# Edits to a minibinder against a DNA repair protein

The target was a DNA repair protein, or one domain of it: MKNLMEYKGYLGSVEYSEEDDCLLGKIQGIRSLISYEGQTVQELKNDFHAAVDEYLEHCDEVKKEPEKPFKGGFNVRINPELHRAAYVFAQQHETSLNNFVAEAIEEKIKKEKKSA

The starting design was an 82-residue minibinder: QVILSAKQFIEAFRRYASSTESPSVYIYEEGDRVHIKVGKRPFVLLRPAFDELAELAEELDGDSDPILRRALRAIRRYREQR

The two are predicted to dock like this:
Amino acid sequence: MKNLMEYKGYLGSVEYSEEDDCLLGKIQGIRSLISYEGQTVQELKNDFHAAVDEYLEHCDEVKKEPEKPFKGGFNVRINPELHRAAYVFAQQHETSLNNFVAEAIEEKIKKEKKSA
Amino acid sequence: QVILSAKQFIEAFRRYASSTESPSVYIYEEGDRVHIKVGKRPFVLLRPAFDELAELAEELDGDSDPILRRALRAIRRYREQR
Repeated sequence: MKNLMEYKGYLGSVEYSEEDDCLLGKIQGIRSLISYEGQTVQELKNDFHAAVDEYLEHCDEVKKEPEKPFKGGFNVRINPELHRAAYVFAQQHETSLNNFVAEAIEEKIKKEKKSA
Repeated sequence: QVILSAKQFIEAFRRYASSTESPSVYIYEEGDRVHIKVGKRPFVLLRPAFDELAELAEELDGDSDPILRRALRAIRRYREQR
């Protein structure tokens, strides 16, 4: 796991801030910002866990469904010729561009796991 | 829970002594409101007030209360994320 912490199904980033001279991070894959920080790795981990726990407690208190990371929607920008080719290919195979891209992502990940 | 101006948000921290605790910061938007939760302390600003606060955040790091500095860092990162 490269530069990511995991706790209760949430992924948290880790980075050094030269400006603030501390370790910083935020929850990945959600619209809200949930931020944590620390001067040491252990402090950062503790703060990340506390941030997730406080978030979940808040959601329960206000009867709000917690945001789920990575809901499957995201924006991409690709070479216009590639975009056109993918669209045409999807049409020729009677599938949507969305389905074509989803399958391509699955196949890429599967291929990379075999190479690892 | 009270809707605050940028100044009122900053003043909310000046009454507290330095703290060694490092509360997490949670920021989200609902309609024209920006919610900021620092630990268990909730704050709400209207969007124009949040924008002003975000601009002030770039100038207020330094000798400010540690909890305020932490909130301001999160506010900067939230703006960058937008």

Every structure, gain, loss and neutral effect described here was computed rather than measured.

## 1. V25T + Y28H + R77N

In the starting binder, Val25 shared a backbone hydrogen bond with target Ser35, and Tyr28 only grazed the target. Binder Arg77 formed a salt bridge with target Glu15 and lay against Gly25 and Lys26. The mutant was flagged as probably looser than the starting design, which remained the running best.

Thr25 and His28 kept the earlier contacts, but Asn77 merely brushed target Leu33, and nearby salt bridges rearranged. A short polar side chain at binder position 77 may have left this surface uncovered.

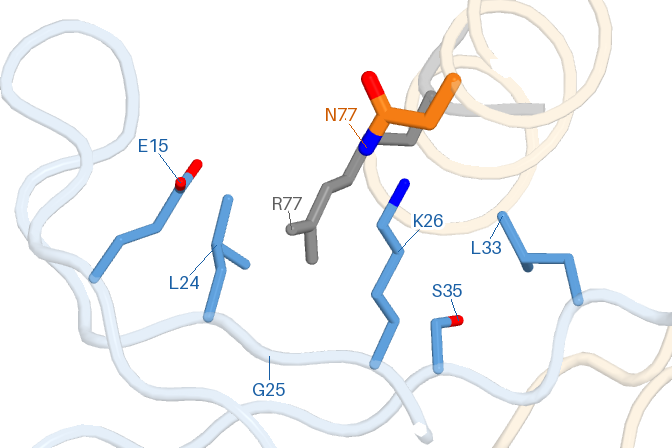
R77N near target Glu15, Gly25, Lys26 and Leu33, with the old side chain gray, the new one orange and target residues blue. In every panel, a dashed line is a polar contact in that particular model; the text follows the consensus of the predictions, so the two can differ.

## 2. K37S + K40R + R70Q

Binder Lys37 hydrogen-bonded to target His58, Lys40 skirted target Glu57, and Arg70 paired with target Glu37 and Asp47. In the prediction, this mutant seemed to bind less strongly than the running best and was dropped.

Arg40 gained salt bridges to target Glu57 and Glu61, but Ser37 made no lasting contact and neutral Gln70 lost both charge pairs. The gains in the loop apparently did not cover these losses.

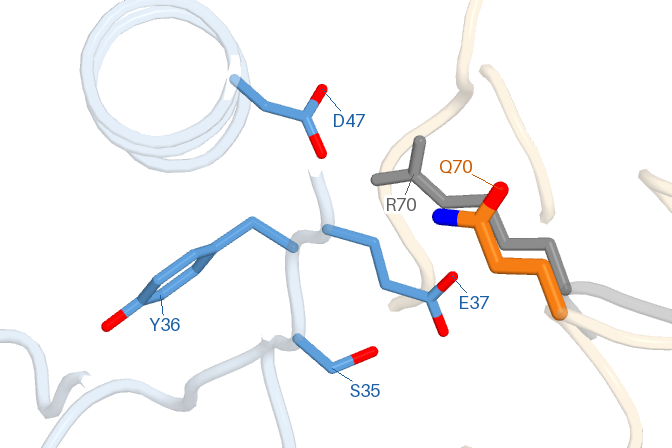
R70Q near target Glu37 and Asp47.

## 3. I27A + Y28F

On the binder's first strand, Ile27 held target Leu33 through both a backbone hydrogen bond and side-chain packing. Its neighbor Tyr28 lightly touched target Ser32, His58 and Lys64. With these edits, affinity was expected to fall sharply, and neither was kept.

The mutant could not be placed reliably on the target. Alanine probably removed nonpolar packing that supported the strand pairing, although Y28F was not tested separately.

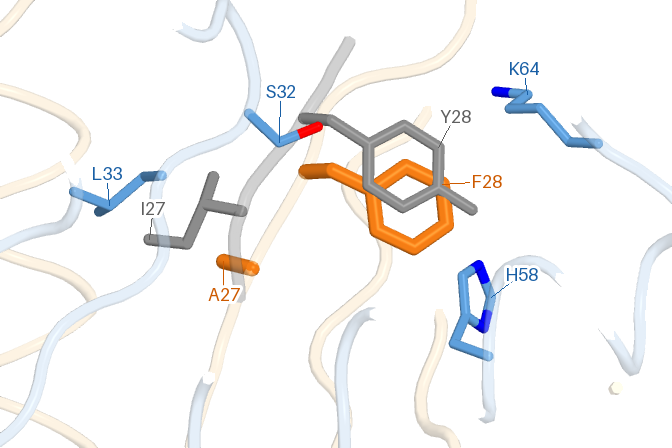
I27A + Y28F near target Ser32, Leu33, His58 and Lys64.

## 4. Q81M

Gln81, near the end of the binder's third helix, hydrogen-bonded to target Lys26 and the backbone of target Arg31. Grafting Q81M onto the running best improved its predicted grip, and the edit was carried forward.

Met81 traded those bonds for packing against target Lys26 and Leu33. A flexible nonpolar chain probably suited the leucine and the lysine's hydrocarbon stem, whereas exposed hydrogen bonds must compete with water.

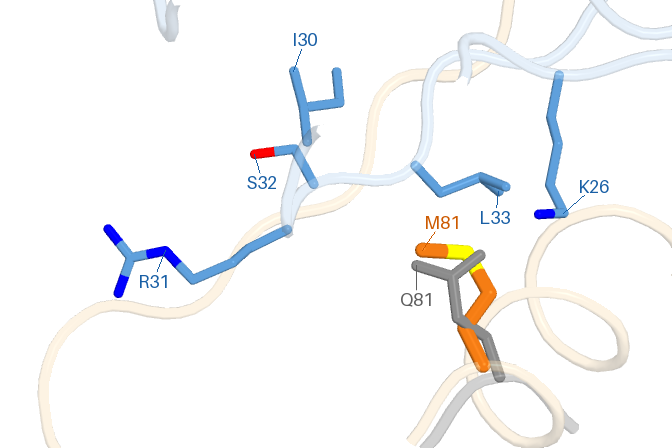
Q81M near target Lys26, Arg31 and Leu33.

## 5. G39T + R70N

Gly39, in a binder loop, scarcely reached target Glu54, while Arg70 formed salt bridges with target Glu37 and Asp47. Modelling suggested that the pair hindered recognition, so the running best stood.

Thr39 added little, and Asn70 still rested on target Glu37 but lacked both salt bridges. Losing charge beside these acids may have been costly here, though contacts also shifted elsewhere.

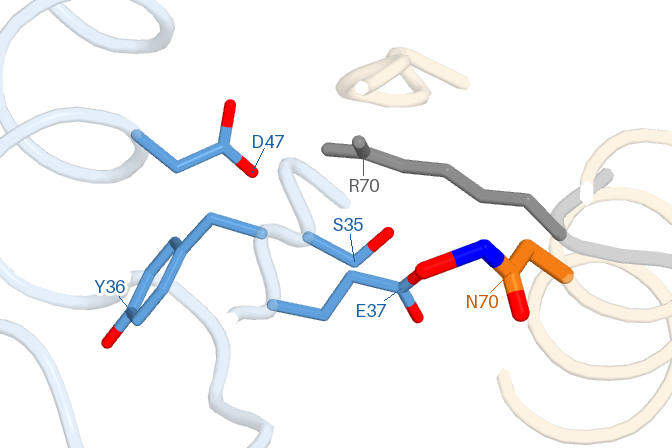
R70N near target Glu37 and Asp47.

## 6. I27V + Y28L + R77Q

Binder Ile27 paired with target Leu33, Tyr28 made only glancing contacts, and Arg77 spanned target Glu15, Leu24, Gly25 and Lys26. The mutant was flagged as probably far looser than the running best and was discarded.

No dependable bound arrangement emerged. As in mutant 3, binder positions 27 and 28 had both changed, suggesting a sensitive stretch of strand, but polar Gln77 may also have contributed.

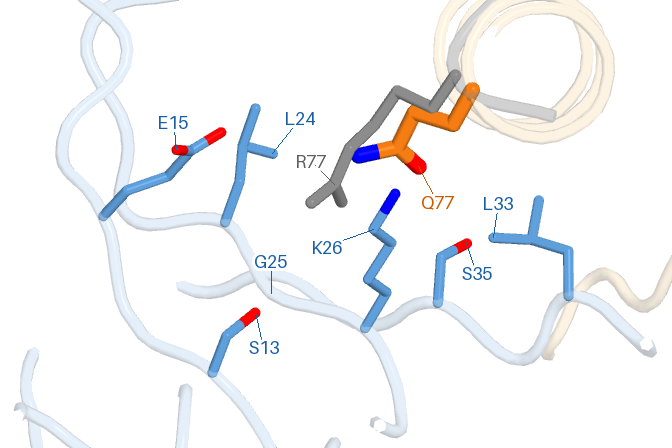
R77Q near target Glu15, Leu24, Gly25 and Lys26.

## 7. Y26F + R73N + R76A

Binder Tyr26 sat against target Ser32, Ile34, Tyr55 and His58 and hydrogen-bonded to target Lys64. Binder Arg73 paired with target Glu37, and Arg76 with target Glu19 and Asp20. As modelled, the mutant seemed to bind much less strongly than the running best and was set aside.

Phe26 shifted toward target Ala51 and Glu54, Asn73 hydrogen-bonded to target Asp20, and Ala76 lost contact. Removing two positive charges from beside an acidic patch was a plausible cause, inseparable from the loss of the tyrosine hydroxyl.

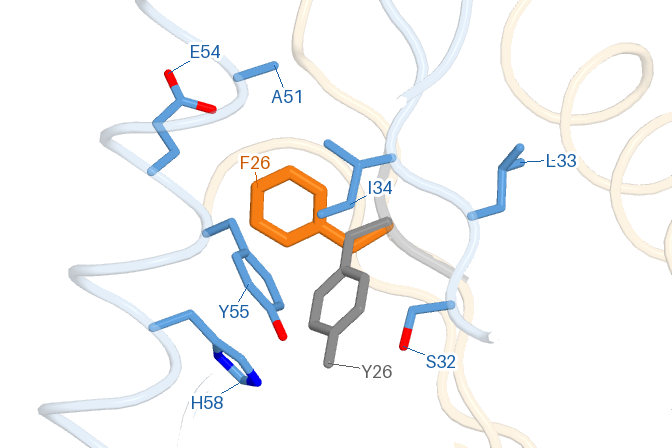
Y26F near target Ile34, Ala51, Glu54, Tyr55 and His58.

## 8. S24N + R77M

Binder loop residue Ser24 touched target Ala51 and hydrogen-bonded to target Glu54. Binder Arg77 paired with target Glu15 and covered target Leu24 through Lys26. With these edits, affinity was expected to increase, and the mutant became the running best.

Asn24 hydrogen-bonded to target Asp47 and the Ser35 backbone, while Met77 settled on target Lys26, Leu33 and Ser35. The salt bridge to target Glu15 was thus dispensable, perhaps because methionine extended the nonpolar cover over Leu33. Either edit could have supplied the gain.

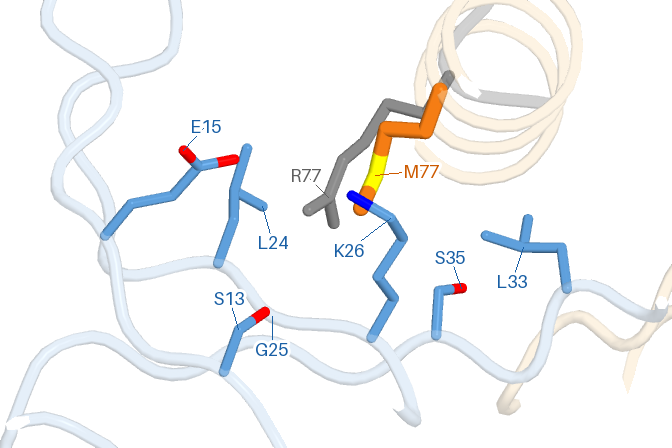
R77M near target Glu15, Lys26, Leu33 and Ser35.

## 9. F13A + P23K + Y26L

Binder Phe13 and Pro23 had no stable target contacts, whereas Tyr26 touched target Ser32, Ile34, Tyr55, His58 and Lys64. Adding these edits to the running best tightened its computed grip, and all three were retained.

Ala13 stayed out of the interface. Lys23 lay against target Glu37, and its backbone hydrogen-bonded to target Asp47. Leu26 fitted against target Ile34, Tyr55 and His58, while binder Ser22 and Asn24 now bonded to target Glu54, the latter giving up its earlier hydrogen bonds. Replacing the rigid proline and the bulky ring may together have let the loop settle differently.

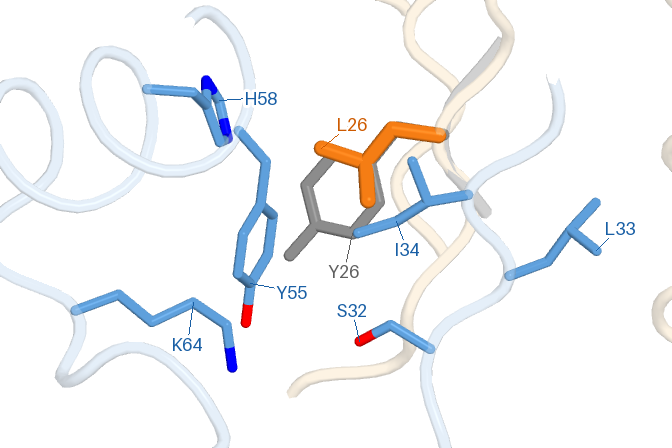
Y26L near target Ile34, Tyr55 and His58.

## 10. R41K + I67E

Neither Arg41, on the binder's third strand, nor Ile67, on its third helix, consistently touched the target. Modelling suggested that the edits had little effect on recognition, and they were not adopted.

The replacements also stayed clear of the target, which probably explained the neutral result.

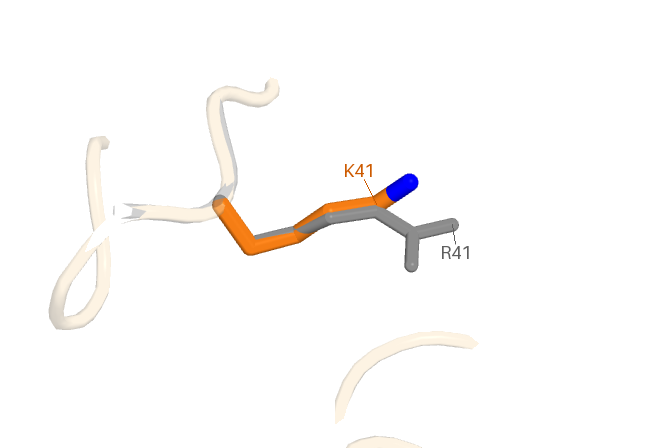
R41K, with no target residue close enough to be drawn.

## 11. N24K + I27H + R73K

Binder Asn24 contacted target Tyr36, Ala51 and Glu54, and Ile27 held target Leu33. Binder Arg73 lay on target Leu24 and bridged target Asp20 and Glu37. The mutant was flagged as probably much looser than the running best and was rejected.

Its position on the target was too uncertain to assign contacts. A polar ring at binder position 27 would be a poor partner for leucine, but the two lysines could have shared the blame.

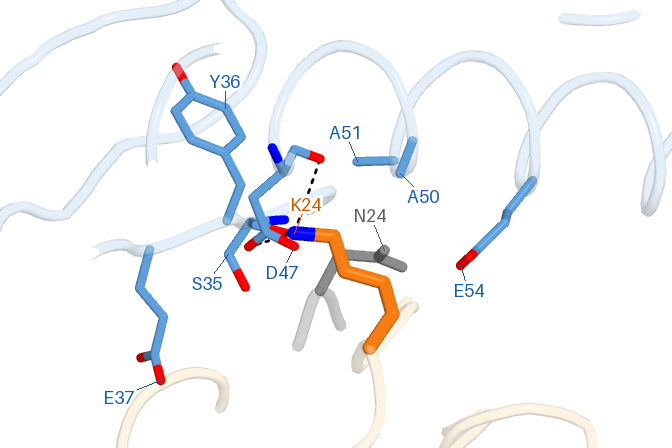
N24K near target Tyr36, Asp47, Ala51 and Glu54.

## 12. I27W + M81T

Binder Ile27 and Met81 both rested on target Leu33. The mutant appeared, by prediction, to bind far less strongly than the running best, which was kept.

Again no trustworthy complex was obtained. Tryptophan may have been too bulky for the paired strands, and threonine too short to replace methionine.

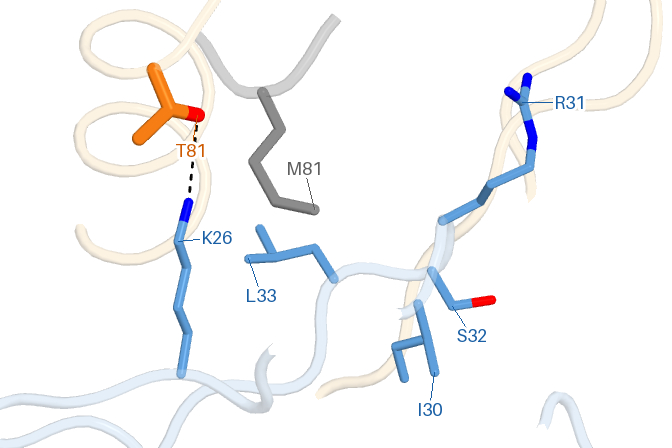
M81T near target Lys26 and Leu33.

## 13. K23P + N24T + L26A

Binder Lys23 engaged target Glu37 and Asp47; Asn24 met target Tyr36, Ala51 and Glu54; and Leu26 covered target Ile34, Tyr55 and His58. With these edits, affinity was expected to decrease, and the running best was unchanged.

Pro23 disengaged, Thr24 retained only target Ala51, and Ala26 just grazed target Leu33 and Ile34. Thinner packing along the loop and strand probably outweighed the salt bridges gained elsewhere.

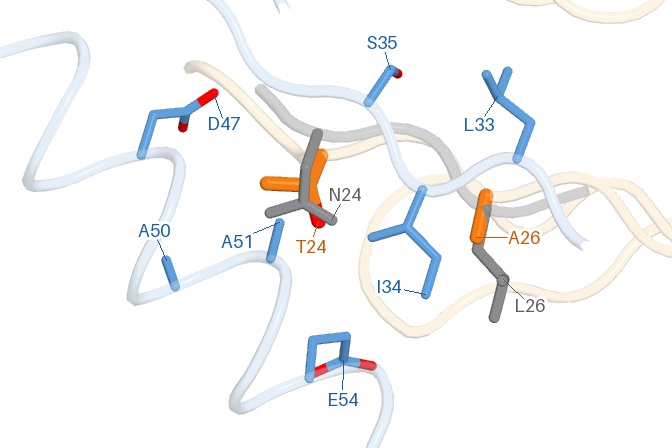
N24T + L26A near target Leu33, Ile34, Ala51 and Glu54.

## 14. N24K + K37L + A74V

Binder Asn24 hydrogen-bonded to target Glu54, Lys37 leaned on target His58, and Ala74 lay just within reach of target Leu33 and Ser35. Grafting these edits onto the running best greatly loosened its predicted grip, so none was kept.

Lys24 formed a salt bridge with target Asp47, Leu37 stayed on target His58, and Val74 pressed on target Leu33. However, binder Ile27 lost its packing on that leucine, and binder Lys23 and Lys40 lost polar contacts. Crowding by Val74 or disturbance of the loop by Lys24 may have been responsible.

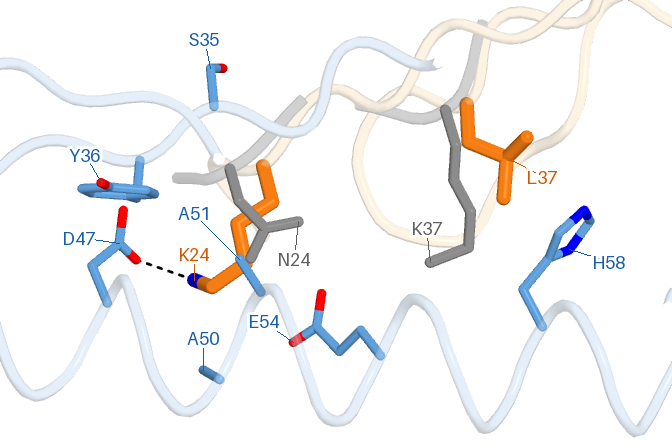
N24K + K37L near target Asp47, Ala51, Glu54 and His58.

## 15. N24Y + K37L + K40V

Binder Asn24 touched target Tyr36, Ala51 and Glu54, Lys37 touched target His58, and Lys40 paired with target Glu54. Modelling suggested that recognition was essentially unaffected, and the running best stayed.

Tyr24 spread onto target Asp47 and Ala50 as well, Leu37 kept target His58, and Val40 lay against target Glu54. Broader packing may have balanced the lost polar bonds. Because K37L was tolerated here, it was a less likely cause of the drop in mutant 14.

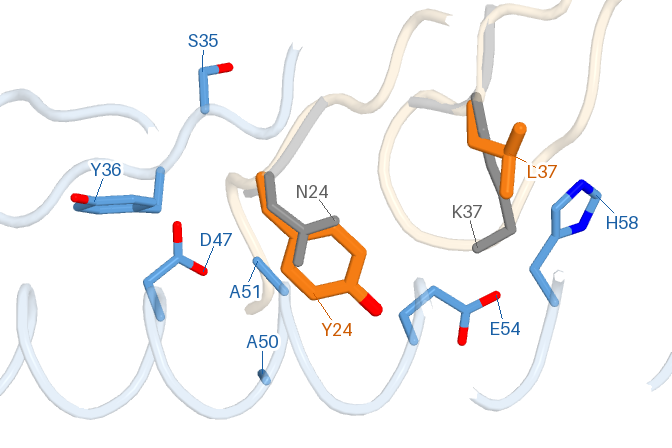
N24Y + K37L near target Tyr36, Asp47, Ala50 and His58.

## 16. M81Y

Binder Met81 lay against target Leu33. M81Y was flagged as probably looser than the running best and was not retained.

Tyr81 turned to target Ile30 and Arg31, hydrogen-bonding to the former's backbone, and binder Met77 lost target Ser35. The new contacts apparently did not repay leaving the leucine.

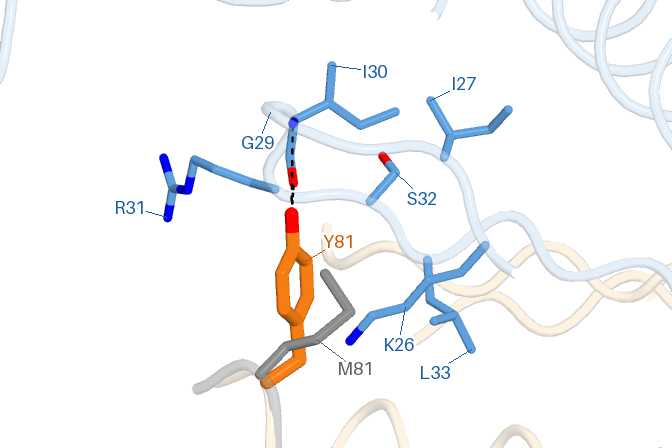
M81Y near target Ile30, Arg31 and Leu33.

## 17. M81F

This edit also replaced the binder methionine beside target Leu33. In the prediction, the mutant seemed to bind less strongly than the running best, so Met81 stayed.

Phe81 only skimmed target Lys26, and binder Lys23 and Asn24 lost contacts. Since both aromatic rings left the leucine, shape and flexibility probably mattered in addition to hydrophobicity.

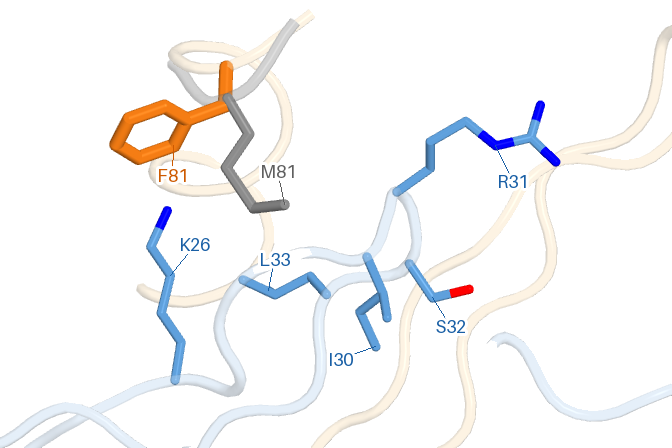
M81F near target Lys26 and Leu33.

## 18. L26K + K37I + R70F

Binder Leu26 covered target Ile34, Tyr55 and His58, Lys37 touched target His58, and Arg70 paired with target Glu37. With these edits, affinity was expected to stay about level, and they were not carried forward.

Binder Lys26 still lay on target Ile34 and Tyr55 and added a salt bridge to target Glu54. Ile37 kept target His58, while Phe70 hardly reached target Glu37. The lysine's stem may have stood in for leucine, with new polar contacts offsetting those lost.

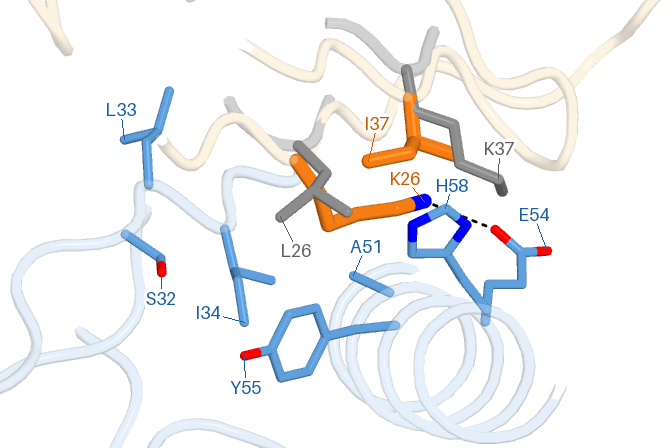
L26K + K37I near target Ile34, Glu54, Tyr55 and His58.

## The final design and what the predictions favored

The overall best was mutant 9, carrying F13A + P23K + S24N + Y26L + R77M + Q81M. It was predicted to bind far better than the starting design, with a confidently modelled interface.

Its sequence was: QVILSAKQFIEAARRYASSTESKNVLIYEEGDRVHIKVGKRPFVLLRPAFDELAELAEELDGDSDPILRRALRAIRMYREMR

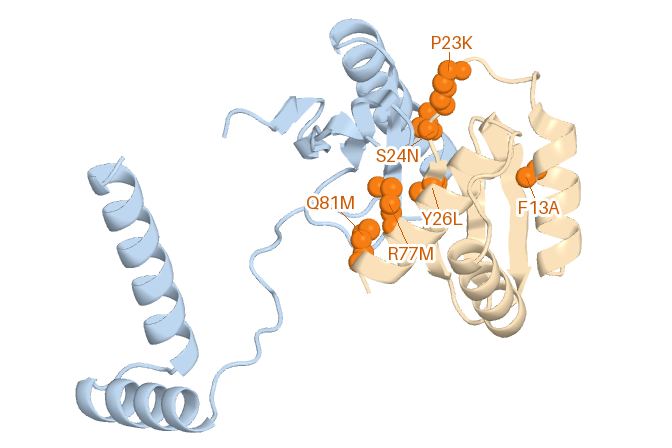
The final complex, with the target pale blue, the binder pale orange and side chains that differ from the start as orange spheres.

The predictions favored a binder strand whose backbone paired with target Ser35 and Leu33 through Val25 and Ile27, with binder Ile27, Met77, Tyr78 and Met81 enclosing that leucine. Methionine at position 81 had the clearest support, outperforming glutamine, tyrosine and phenylalanine in single edits. Every mutant that replaced Ile27 lost a reliable placement, although each carried other edits.

Binder position 26 favored a side chain with enough aliphatic length to reach target Ile34 and Tyr55. In the preceding loop, Lys23 with Asn24 or Tyr24 suited the surface around target Asp47 and Ala51, and position 37 accepted lysine, leucine or isoleucine against target His58. Binder Arg69, Arg70 and Arg73 complemented target Asp20 and Glu37, though Arg70 was replaceable in one combination.

The predictions argued against changing Ile27 or placing those aromatic rings at binder position 81. On the weaker evidence of combined edits, they also disfavored asparagine or glutamine at 70 or 77, lysine at 24, alanine at 26, and removing Arg73 and Arg76 together.